# An antibody Fv against a halobacterial winged helix-turn-helix protein

The target is a winged helix-turn-helix transcriptional regulator from Halobacteria, possibly a single domain of the full protein. Its site combines a helical face with neighbouring strands and a loop.

Target sequence: MNDGPEVAALAAVLEDDCARTILVATREDALSVSELADACGVSEPTVYRRLETLRERDLIEERTRFDADGHHHGVFTASVERVAFRIAADGVDVEIARRSSMADRFTDIVEGL

Starting Fv: VH: EVQLLESGGDLIQPGGSLRLSCAASGVTISSYSMSWVRQAPGKGLEWVSIIYTEGNTYYADSVKGRFTISRDNSKNTLYLQMHSLRAEDTAVYYCARPKILYIMDVWGKGTTVTVSS VL: DIVMTQSPSFLSASVGDRVTITCRASQGVDMYLAWYQQKPGKAPKLLIQAASVLASGVPSRFSGSGSGTEFTLTISSLQPEDFATYYCQQSGKLPWTFGQGTKVEIK

Modelled complex:
């Protein structure tokens, strides 16, 4: 269906070191912006921009964590397991293999833990 | 392009009920938390309710017990069921999509609810 | 509830002026702070997200700064289309709360 622009956008996202670090760090853990900033060694606004990009491409999922004081903040988990690029007769395709629903697998990690 | 379109606002007497709808396009609303925000004539903005992606709902104290937020994922539509309406509920009601850090990046055009005897 | 207090509530300025609007939170909200612009009869439009991150499509004359309890929206050179009401909003703790608004009018 889509080639060129969509493929280029995904490639650009994955070219970014911080975006890849976020995806790896959130593969098994739900992490906050501050935790991801520590993991990437960058500022929180920089993490915010990368999360926005990942979210737009549906590569990451946000859930809510409440602390004891009633503050809430987002925690993030990767929603993608594999991105594969294929050279086909009619252009370049991309296939995304997604992890199982975060609601089904990670409900106990977020809200009411 | 993500678009939100509210409907169902009307003129109604105190004690009445209304259901507001927010039809979404360009986004799957089950993937995001969704929120209602209202603005009384000549006044500022007031958050009303949120439904999280997990399904949990929360309400401002001023509407708790009278309003219910819900969504129909098959219709990609958010709802606000309002009961026991009061004059102070008179406002333009906006549907908004919270994104990263629950900051609302997309807003509908609003639908007007007027509660007057 | 976290009270958001904007200053000033009303501002009269000329095209080309540097405009500064402040927002104080009664409790820390970290970077969970947004700025919106609203013109009469229109929905609010997101300007600044995460206290300092410019929203997509917003002119670079808008900037945000601050963290915790003190936040500032700056318009470096006011344009005719910038006459509007501006709101800050915290999203760090329910209920989410907005500042009372700052109306910017042409002098």
């Amino acid at each position: 269906m889509n080639d060129g622009p969509e493929v280029a956008a995904l490639a650009a996202v994955l070219e970014d070191d911080c975006a890849r670090t976020i995806l790896v760090a959130t593969r098994e853990d739900a992490l906050s912006v501050s935790e991801l900033a520590d993991a990437c060694g960058v500022s929180e606004p920089t993490v915010y921009r990368r999360l926005e990009t990942l979210r737009e491409r549906d590569l990451i999922e946000e859930r809510t964590r409440f602390d004891a004081d009633g503050h809430h903040h987002g925690v993030f988990t990767a929603s993608v397991e594999r991105v594969a690029f294929r050279i086909a007769a009619d252009g370049v395709d991309v296939e995304i293999a997604r992890r199982s629903s975060m609601a089904d697998r990670f409900t106990d990690i977020v809200e009411g833990l | 392009e993500v678009q939100l379109l509210e409907s169902g606002g009307d003129l109604i007497q105190p004690g009445g009920s209304l259901r507001l709808s927010c039809a979404a396009s360009g986004v799957t609303i089950s993937s995001y938390s969704m929120s209602w925000v209202r603005q009384a004539p000549g006044k500022g903005l007031e958050w009303v309710s949120i439904i999280y992606t997990e399904g949990n709902t929360y309400y401002a104290d001023s509407v708790k017990g009278r309003f219910t937020i819900s969504r129909d994922n098959s219709k990609n539509t958010l709802y606000l069921q309002m009961h026991s309406l009061r004059a102070e509920d008179t406002a333009v009601y906006y549907c908004a999509r919270p994104k990263i850090l629950y900051i609302m990046d997309v807003w509908g055009k609003g639908t007007t609810v007027t509660v007057s005897s | 509830d976290i009270v958001m207090t904007q200053s000033p509530s009303f501002l009269s300025a000329s095209v080309g002026d540097r405009v500064t609007i402040t927002c104080r939170a009664s409790q820390g909200v970290d970077m969970y702070l947004a700025w919106y612009q609203q013109k009469p009869g229109k929905a609010p439009k997101l300007l600044i997200q995460a206290a300092s991150v410019l929203a997509s499509g917003v002119p670079s004359r808008f900037s945000g700064s601050g963290s915790g309890t003190e936040f500032t929206l700056t318009i470096s050179s006011l344009q005719p289309e910038d006459f509007a009401t501006y709101y800050c909003q915290q999203s760090g703790k329910l209920p989410w709360t907005f500042g009372q608004g700052t109306k910017v009018e042409i002098k």

Every structure and binding effect here is a model prediction, not an experimental finding. Numbering is sequential along each chain. Binder residues are marked heavy or light, and all others belong to the target.

The helical face presents Y48, E52 and R55, while the strands present E62, T64, F66 and H72. Each candidate is built on and compared with the reference, the best design so far, beginning with the starting Fv.

## CDR-H3, CDR-H1 and their light-chain neighbours

Is the candidate with heavy L101→H and light S91→K an improvement on the reference?

Prediction: No, it is a large step backward. In the reference, heavy L101 rests against Y48 and the backbone of light S91 hydrogen-bonds to H72. The candidate has no reliable pose. A polar ring may suit Y48 less well than leucine, or lysine may crowd the space near H72.

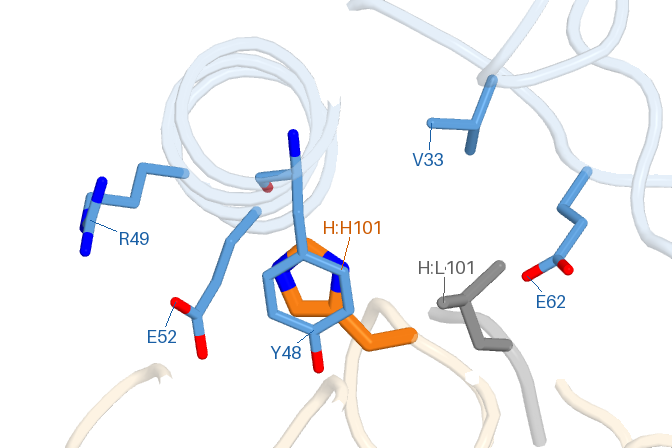
Heavy L101→H laid onto the reference pose near Y48, E52 and E62, with the old side chain gray, the new one orange and target residues blue. The close-ups each come from a single predicted structure, whose polar contacts are dashed; only those that persist from model to model count as bonds in the text.

Do heavy M34→W and heavy L101→P make the association less stable?

Prediction: Yes, much less stable. The model cannot place this candidate with confidence. Proline removes the leucine that meets Y48 and constrains the CDR-H3 backbone. Heavy M34 has no consistent target contact, so any harm from tryptophan would probably come through the antibody's own packing.

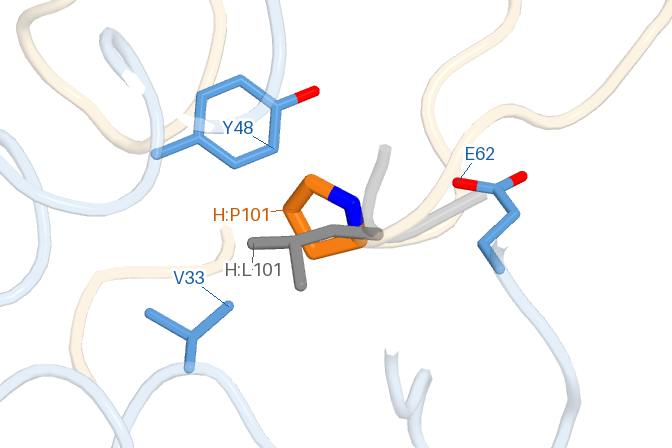
Heavy L101→P with target V33, Y48 and E62.

Does the candidate with heavy Y32→G and heavy Y102→N at least match the reference?

Prediction: No, it falls far short. Heavy Y32 lies against R55, while heavy Y102 hydrogen-bonds to T64 and spreads over T64, H72, H73 and G74. No dependable pose emerges without them. Glycine and asparagine probably leave too much surface uncovered, though the two losses cannot be separated.

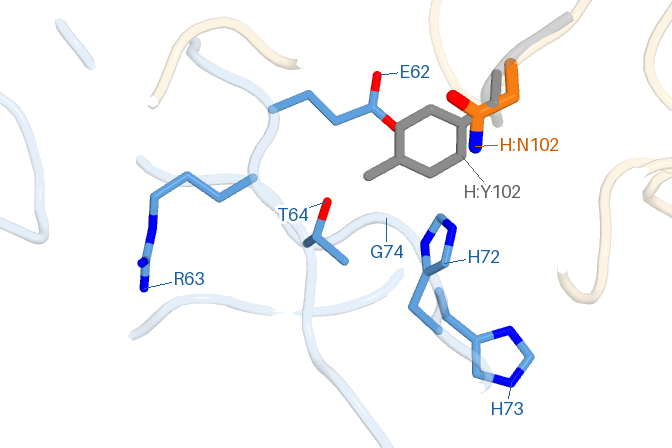
Heavy Y102→N with target T64, H72, H73 and G74.

What is the expected binding outcome of heavy Y32→E with light S52→T?

Prediction: Probably greatly diminished binding. Heavy Y32 gives up its ring beside R55, light S52 only grazes P45, and the new pose is uncertain. Glutamate looks like a natural partner for arginine, but it lacks tyrosine's flat surface, and the acidic E52 and E56 are on the same helix. The contacts do not settle the cause.

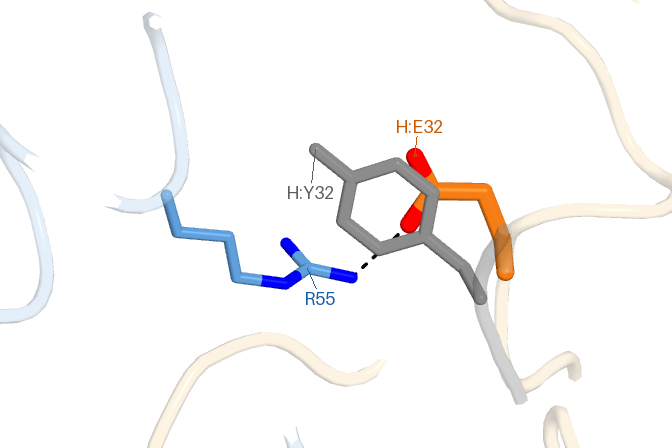
Heavy Y32→E with target R55.

## CDR-H3 and the loops around target H72

What do heavy P98→G and light W96→L do to affinity?

Prediction: They raise it. Light W96 touches and hydrogen-bonds to H72, whereas leucine only brushes it. Heavy position 98 has no regular target contact in either form. Nearby, heavy K99 leaves R55 and E56 for a salt bridge with E52, and heavy Y102 gains a hydrogen bond to the H73 backbone while losing packing against G74. A flexible glycine or a smaller neighbour may let CDR-H3 settle differently. Both mutations enter the reference.

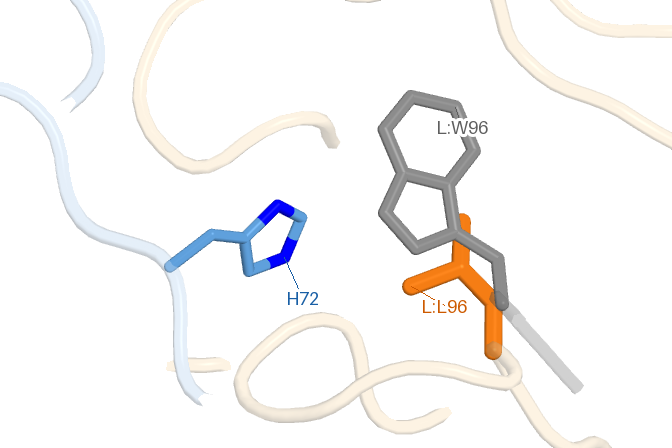
Light W96→L with target H72.

Would the candidate with heavy Y32→K and heavy Y102→S bind better or worse?

Prediction: Far worse than the reference. Lysine puts a positive charge where a ring met R55. Serine keeps a hydroxyl but lacks the reach of heavy Y102, which bonds to T64 and the backbone of H73 and G74. No trustworthy pose results, and either mutation could be responsible.

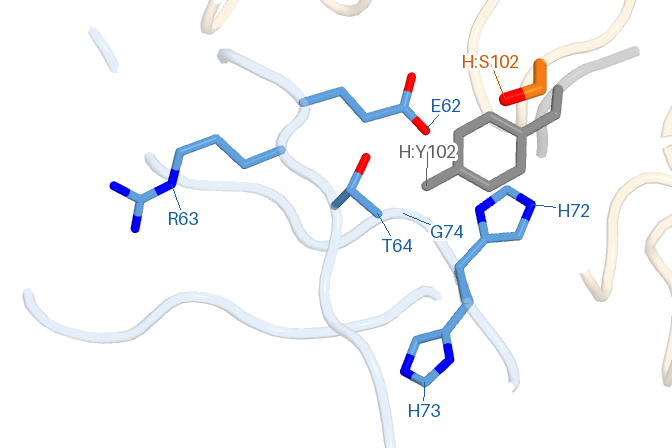
Heavy Y102→S with target T64, H72, H73 and G74.

Is heavy Y52→R an improvement on the reference?

Prediction: No, it is a large step backward. Heavy Y52 fits against T64, F66 and H72 and hydrogen-bonds to H72. Replacing it alone is enough to leave the pose uncertain. Arginine can donate hydrogen bonds, but its flexible, charged chain probably cannot replace a ring in this partly aromatic patch.

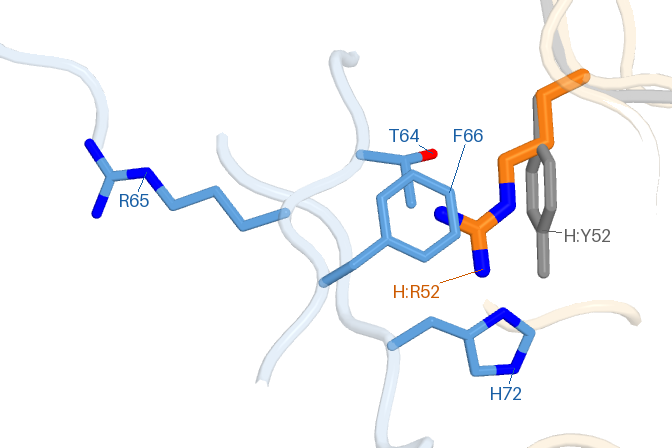
Heavy Y52→R laid onto the reference pose near T64, R65, F66 and H72.

Does heavy K99→S make the association less stable?

Prediction: No, it becomes more stable. The salt bridge to E52 gives way to a serine hydrogen bond with Y48. Heavy T53 and heavy Y102 gain hydrogen bonds to E62, the former through the target backbone. Against this, heavy S31 loses its backbone bond to R55 and heavy D105 sits near the similarly charged E52. The shorter side chain may let the loops seat better, outweighing an exposed ion pair. Heavy S99 is carried forward.

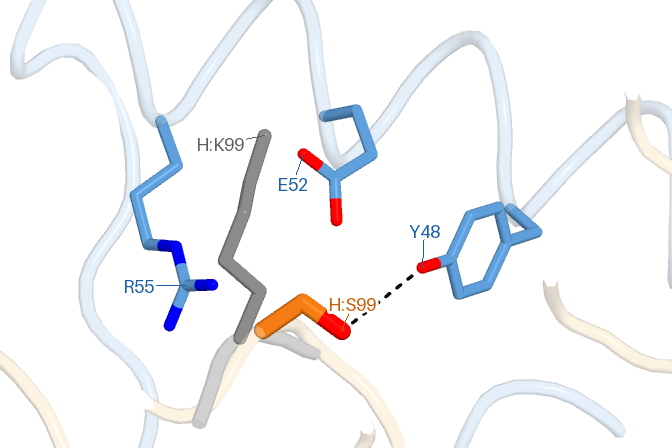
Heavy K99→S with target Y48, E52 and R55.

Does the candidate with heavy Y102→E and light K93→R at least match the reference?

Prediction: No, it falls short. Glutamate touches and hydrogen-bonds to H72, but it abandons the tyrosine's bonds to E62, T64 and the backbone of H73 and G74, and faces E62 with a matching charge. Light R93 bonds to H71 but lacks the lysine's contacts with D69 and G70. Heavy Y52 also loses packing against F66 and H72. Repulsion and thinner coverage of the strands are plausible causes.

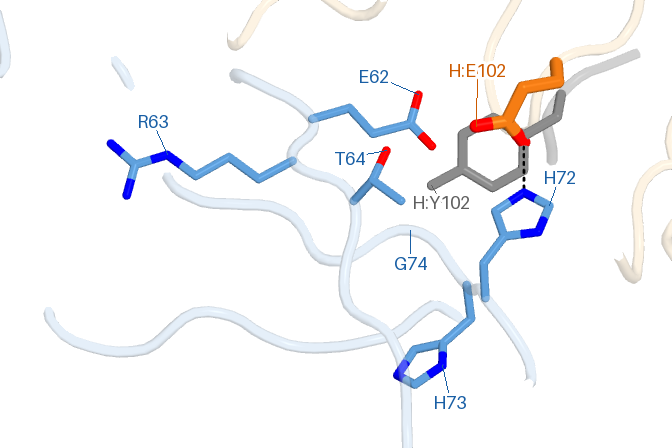
Heavy Y102→E with target E62, T64, H72, H73 and G74.

## The helix bearing target E52 and R55

What is the expected binding outcome of heavy Y32→R with heavy I100→T?

Prediction: Probably unchanged binding. Heavy R32 forms a salt bridge with E52 but lies against the positive R55. Heavy T100 keeps the isoleucine's contacts with Y48 and F76, loses L51, and adds hydrogen bonds to E52 and R55. Polar gains may offset repulsion and lost hydrophobic contact. The reference stays as it is.

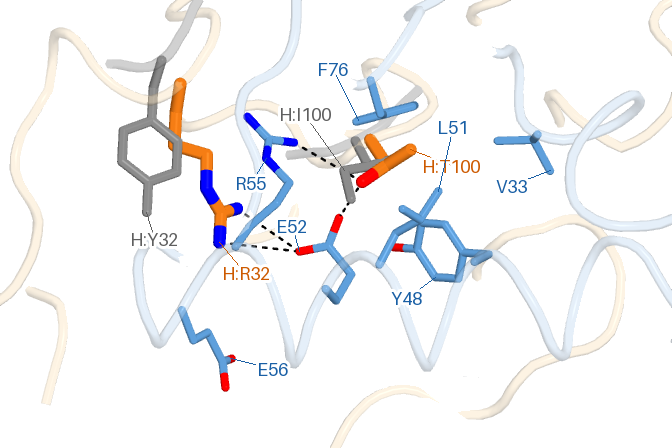
Heavy I100→T and heavy Y32→R with target Y48, L51, E52, R55 and F76.

## CDR-H2 and the target strands

What do heavy Y52→W and light K93→M do to affinity?

Prediction: They lower it sharply. Tryptophan still meets T64 and F66 and hydrogen-bonds to T64, but loses H72. Methionine touches H71 without the lysine's bond to the D69 backbone. Light L94 gains contact with F66 and H72, while heavy Y58 loses F66. The larger ring may disturb a closely fitted patch, although the lost lysine could also contribute.

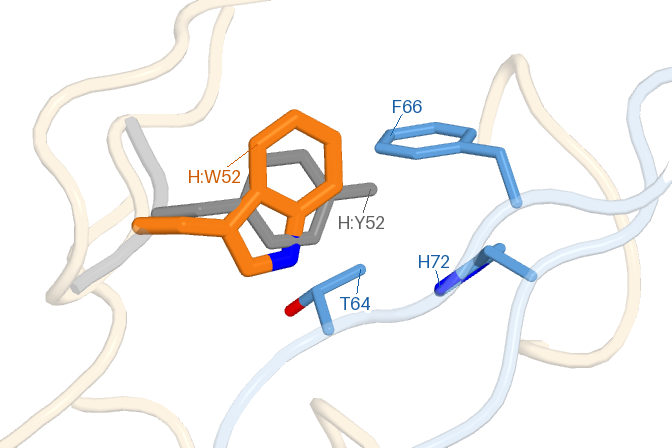
Heavy Y52→W with target T64, F66 and H72.

Would the candidate with heavy Y52→W and light D30→S bind better or worse?

Prediction: Far worse than the reference. Serine removes a negative charge near E44, which should be harmless or helpful, yet the model finds no convincing pose. Suspicion falls on the tryptophan, which replaces the tyrosine bonded to H72, although it is not tested alone.

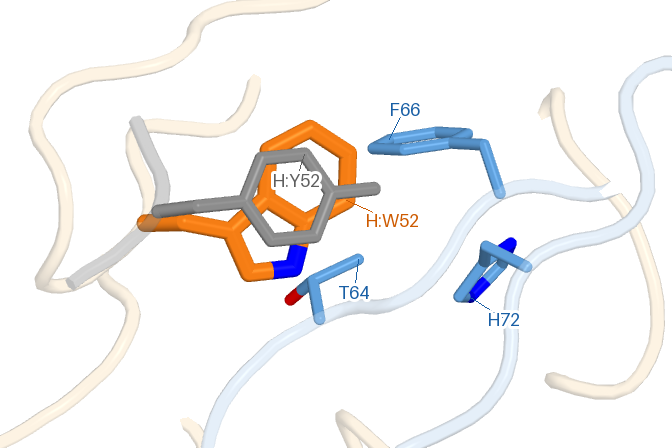
Heavy Y52→W with target T64, F66 and H72.

Is the candidate with heavy T53→Y and light Q49→W an improvement on the reference?

Prediction: No, it is a large step backward. Heavy Y53 trades the threonine's bond to the E62 backbone for a bond to E61 and contact with E61 and R63. Light W49, in the framework, still touches Y48 but lacks the glutamine's hydrogen bond to it. Heavy I100 loses Y48, and light M31 loses E44. The added bulk may push the antibody away from the helical face.

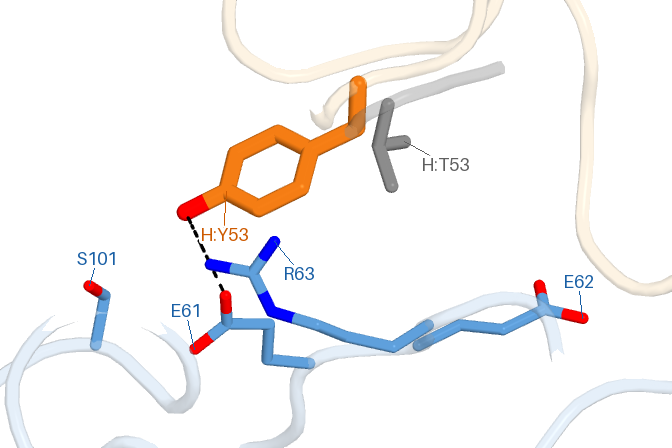
Heavy T53→Y with target E61, E62 and R63.

Do heavy Y52→W and heavy S99→R make the association less stable?

Prediction: Yes, much less stable. The mutations remove the tyrosine bonded to H72 and the serine bonded to Y48, and the pose is unresolved. Arginine also restores a long, positive side chain where serine is predicted to outperform lysine, so both changes are suspect.

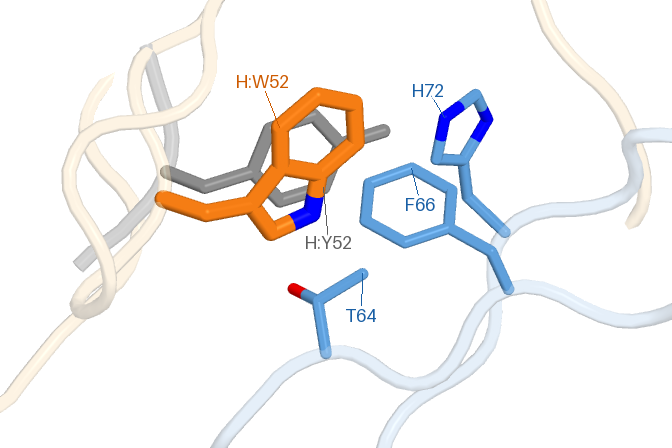
Heavy Y52→W with target T64, F66 and H72.

## Contacts with target R55, F66 and Y48

Does the candidate with heavy Y32→H and heavy N56→R at least match the reference?

Prediction: Yes, and it surpasses it. Histidine keeps a flat ring against R55 and adds a hydrogen bond. Heavy N56 hardly reaches F66, whereas arginine lies against it, as suits a cation beside an aromatic ring. Either could supply the gain, and both are carried forward.

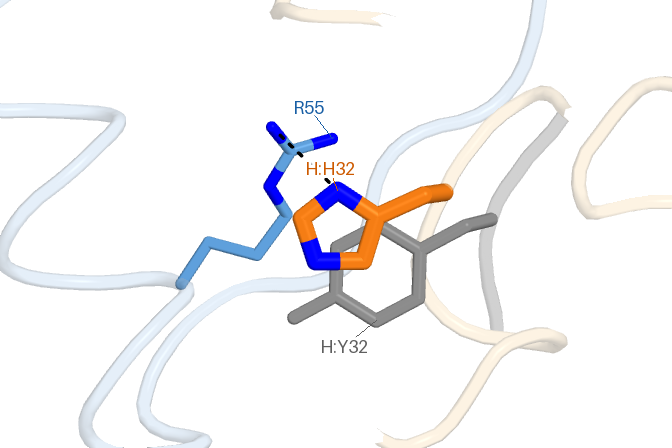
Heavy Y32→H with target R55.

What is the expected binding outcome of heavy S31→T with light L33→F?

Prediction: Probably improved binding. Heavy position 31 makes a backbone hydrogen bond to R55 both before and after. Light position 33 makes no lasting target contact, though nearby light M31 gains contact with P45. Subtle reshaping of a loop is possible, but the contacts explain little. Both mutations join the reference.

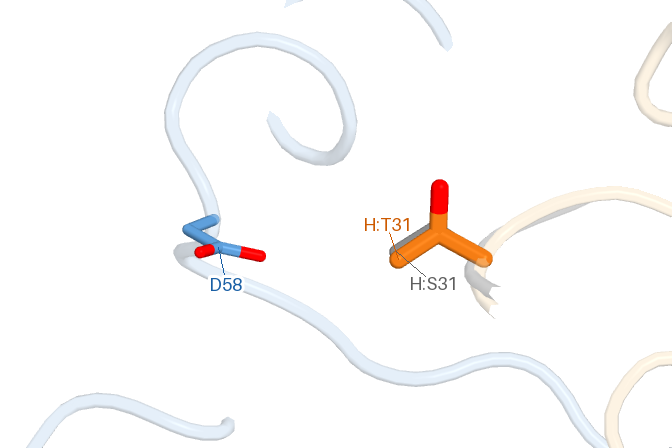
Heavy S31→T with target D58.

What do heavy L101→F and light S91→T do to affinity?

Prediction: They lower it. Phenylalanine keeps Y48 and also reaches V33, and threonine preserves the backbone bond to H72. Heavy Y102 gains a bond to the H73 backbone, but heavy I100 loses contact with R55. Extra bulk at either position may shift CDR-H3 unfavorably.

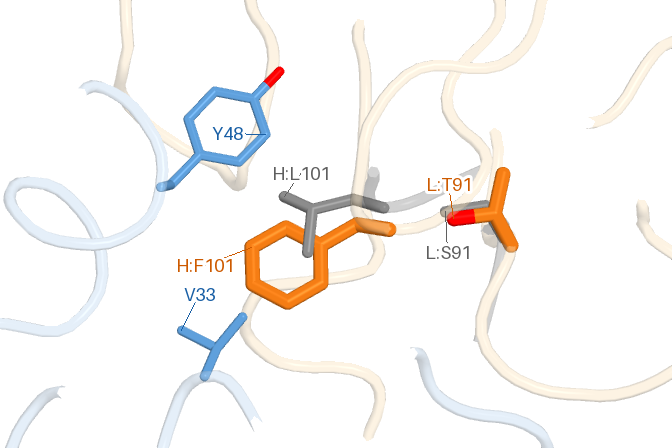
Heavy L101→F and light S91→T with target V33 and Y48.

Would the candidate with heavy L101→W and light Y32→N bind better or worse?

Prediction: Far worse than the reference. Tryptophan touches E44 as well as Y48, while asparagine loses the tyrosine's faint contact with H72 and H73. Heavy I100 loses both R55 and its backbone bond to E52. The large ring may displace this neighbour, though the light-chain mutation could share the blame.

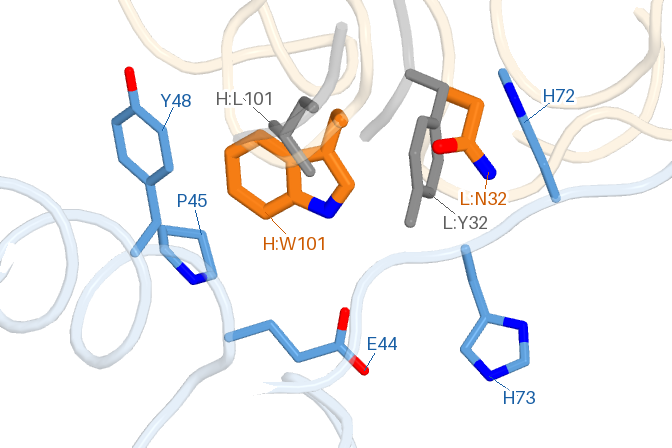
Heavy L101→W and light Y32→N with target E44, Y48, H72 and H73.

## The interface as a whole

The best design carries heavy S31→T, Y32→H, N56→R, P98→G and K99→S, together with light L33→F and W96→L. It is predicted to bind far better than the starting Fv, and its interface is modelled with confidence.

Final Fv: VH: EVQLLESGGDLIQPGGSLRLSCAASGVTISTHSMSWVRQAPGKGLEWVSIIYTEGRTYYADSVKGRFTISRDNSKNTLYLQMHSLRAEDTAVYYCARGSILYIMDVWGKGTTVTVSS VL: DIVMTQSPSFLSASVGDRVTITCRASQGVDMYFAWYQQKPGKAPKLLIQAASVLASGVPSRFSGSGSGTEFTLTISSLQPEDFATYYCQQSGKLPLTFGQGTKVEIK

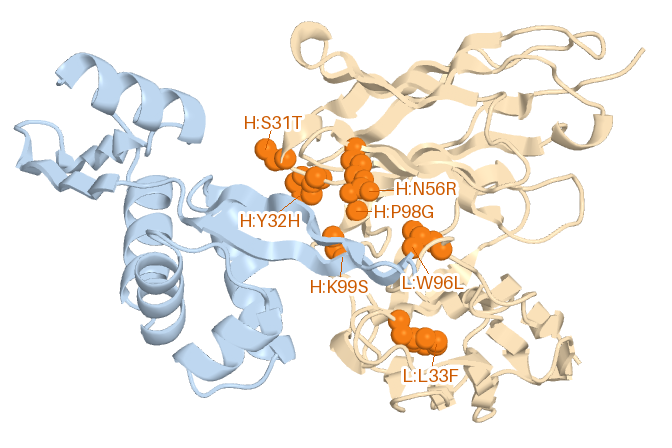
The final complex, with the target pale blue, the binder pale orange and side chains that differ from the start as orange spheres.

On the strands, the predictions favor tyrosine at heavy 52 and heavy 102, where a ring covers the surface and a hydroxyl supplies hydrogen bonds. Heavy Y52 engages T64, F66 and H72, while heavy Y102 links E62, T64 and H72 through G74. Heavy T53 bonds to the E62 backbone, heavy R56 and heavy Y58 flank F66, and CDR-L3 holds the D69 to H72 stretch, using backbone bonds and light K93.

On the helical face, they favor aliphatic heavy I100 and heavy L101 against Y48, although threonine at heavy 100 is tolerated alongside heavy R32. They prefer serine to lysine at heavy 99, and retain a ring at heavy 32 beside R55 and a hydrogen-bonding light Q49 beside Y48.

They disfavor arginine or tryptophan at heavy 52, small or acidic residues at heavy 102, rings at heavy 101, and added bulk at heavy 53 together with light 49. Only heavy Y52→R and heavy K99→S are tested alone, so the other preferences are inferences from paired mutations. Overall, the predictions favor side chains that fit without displacing their neighbours over larger ones that merely reach more of the target.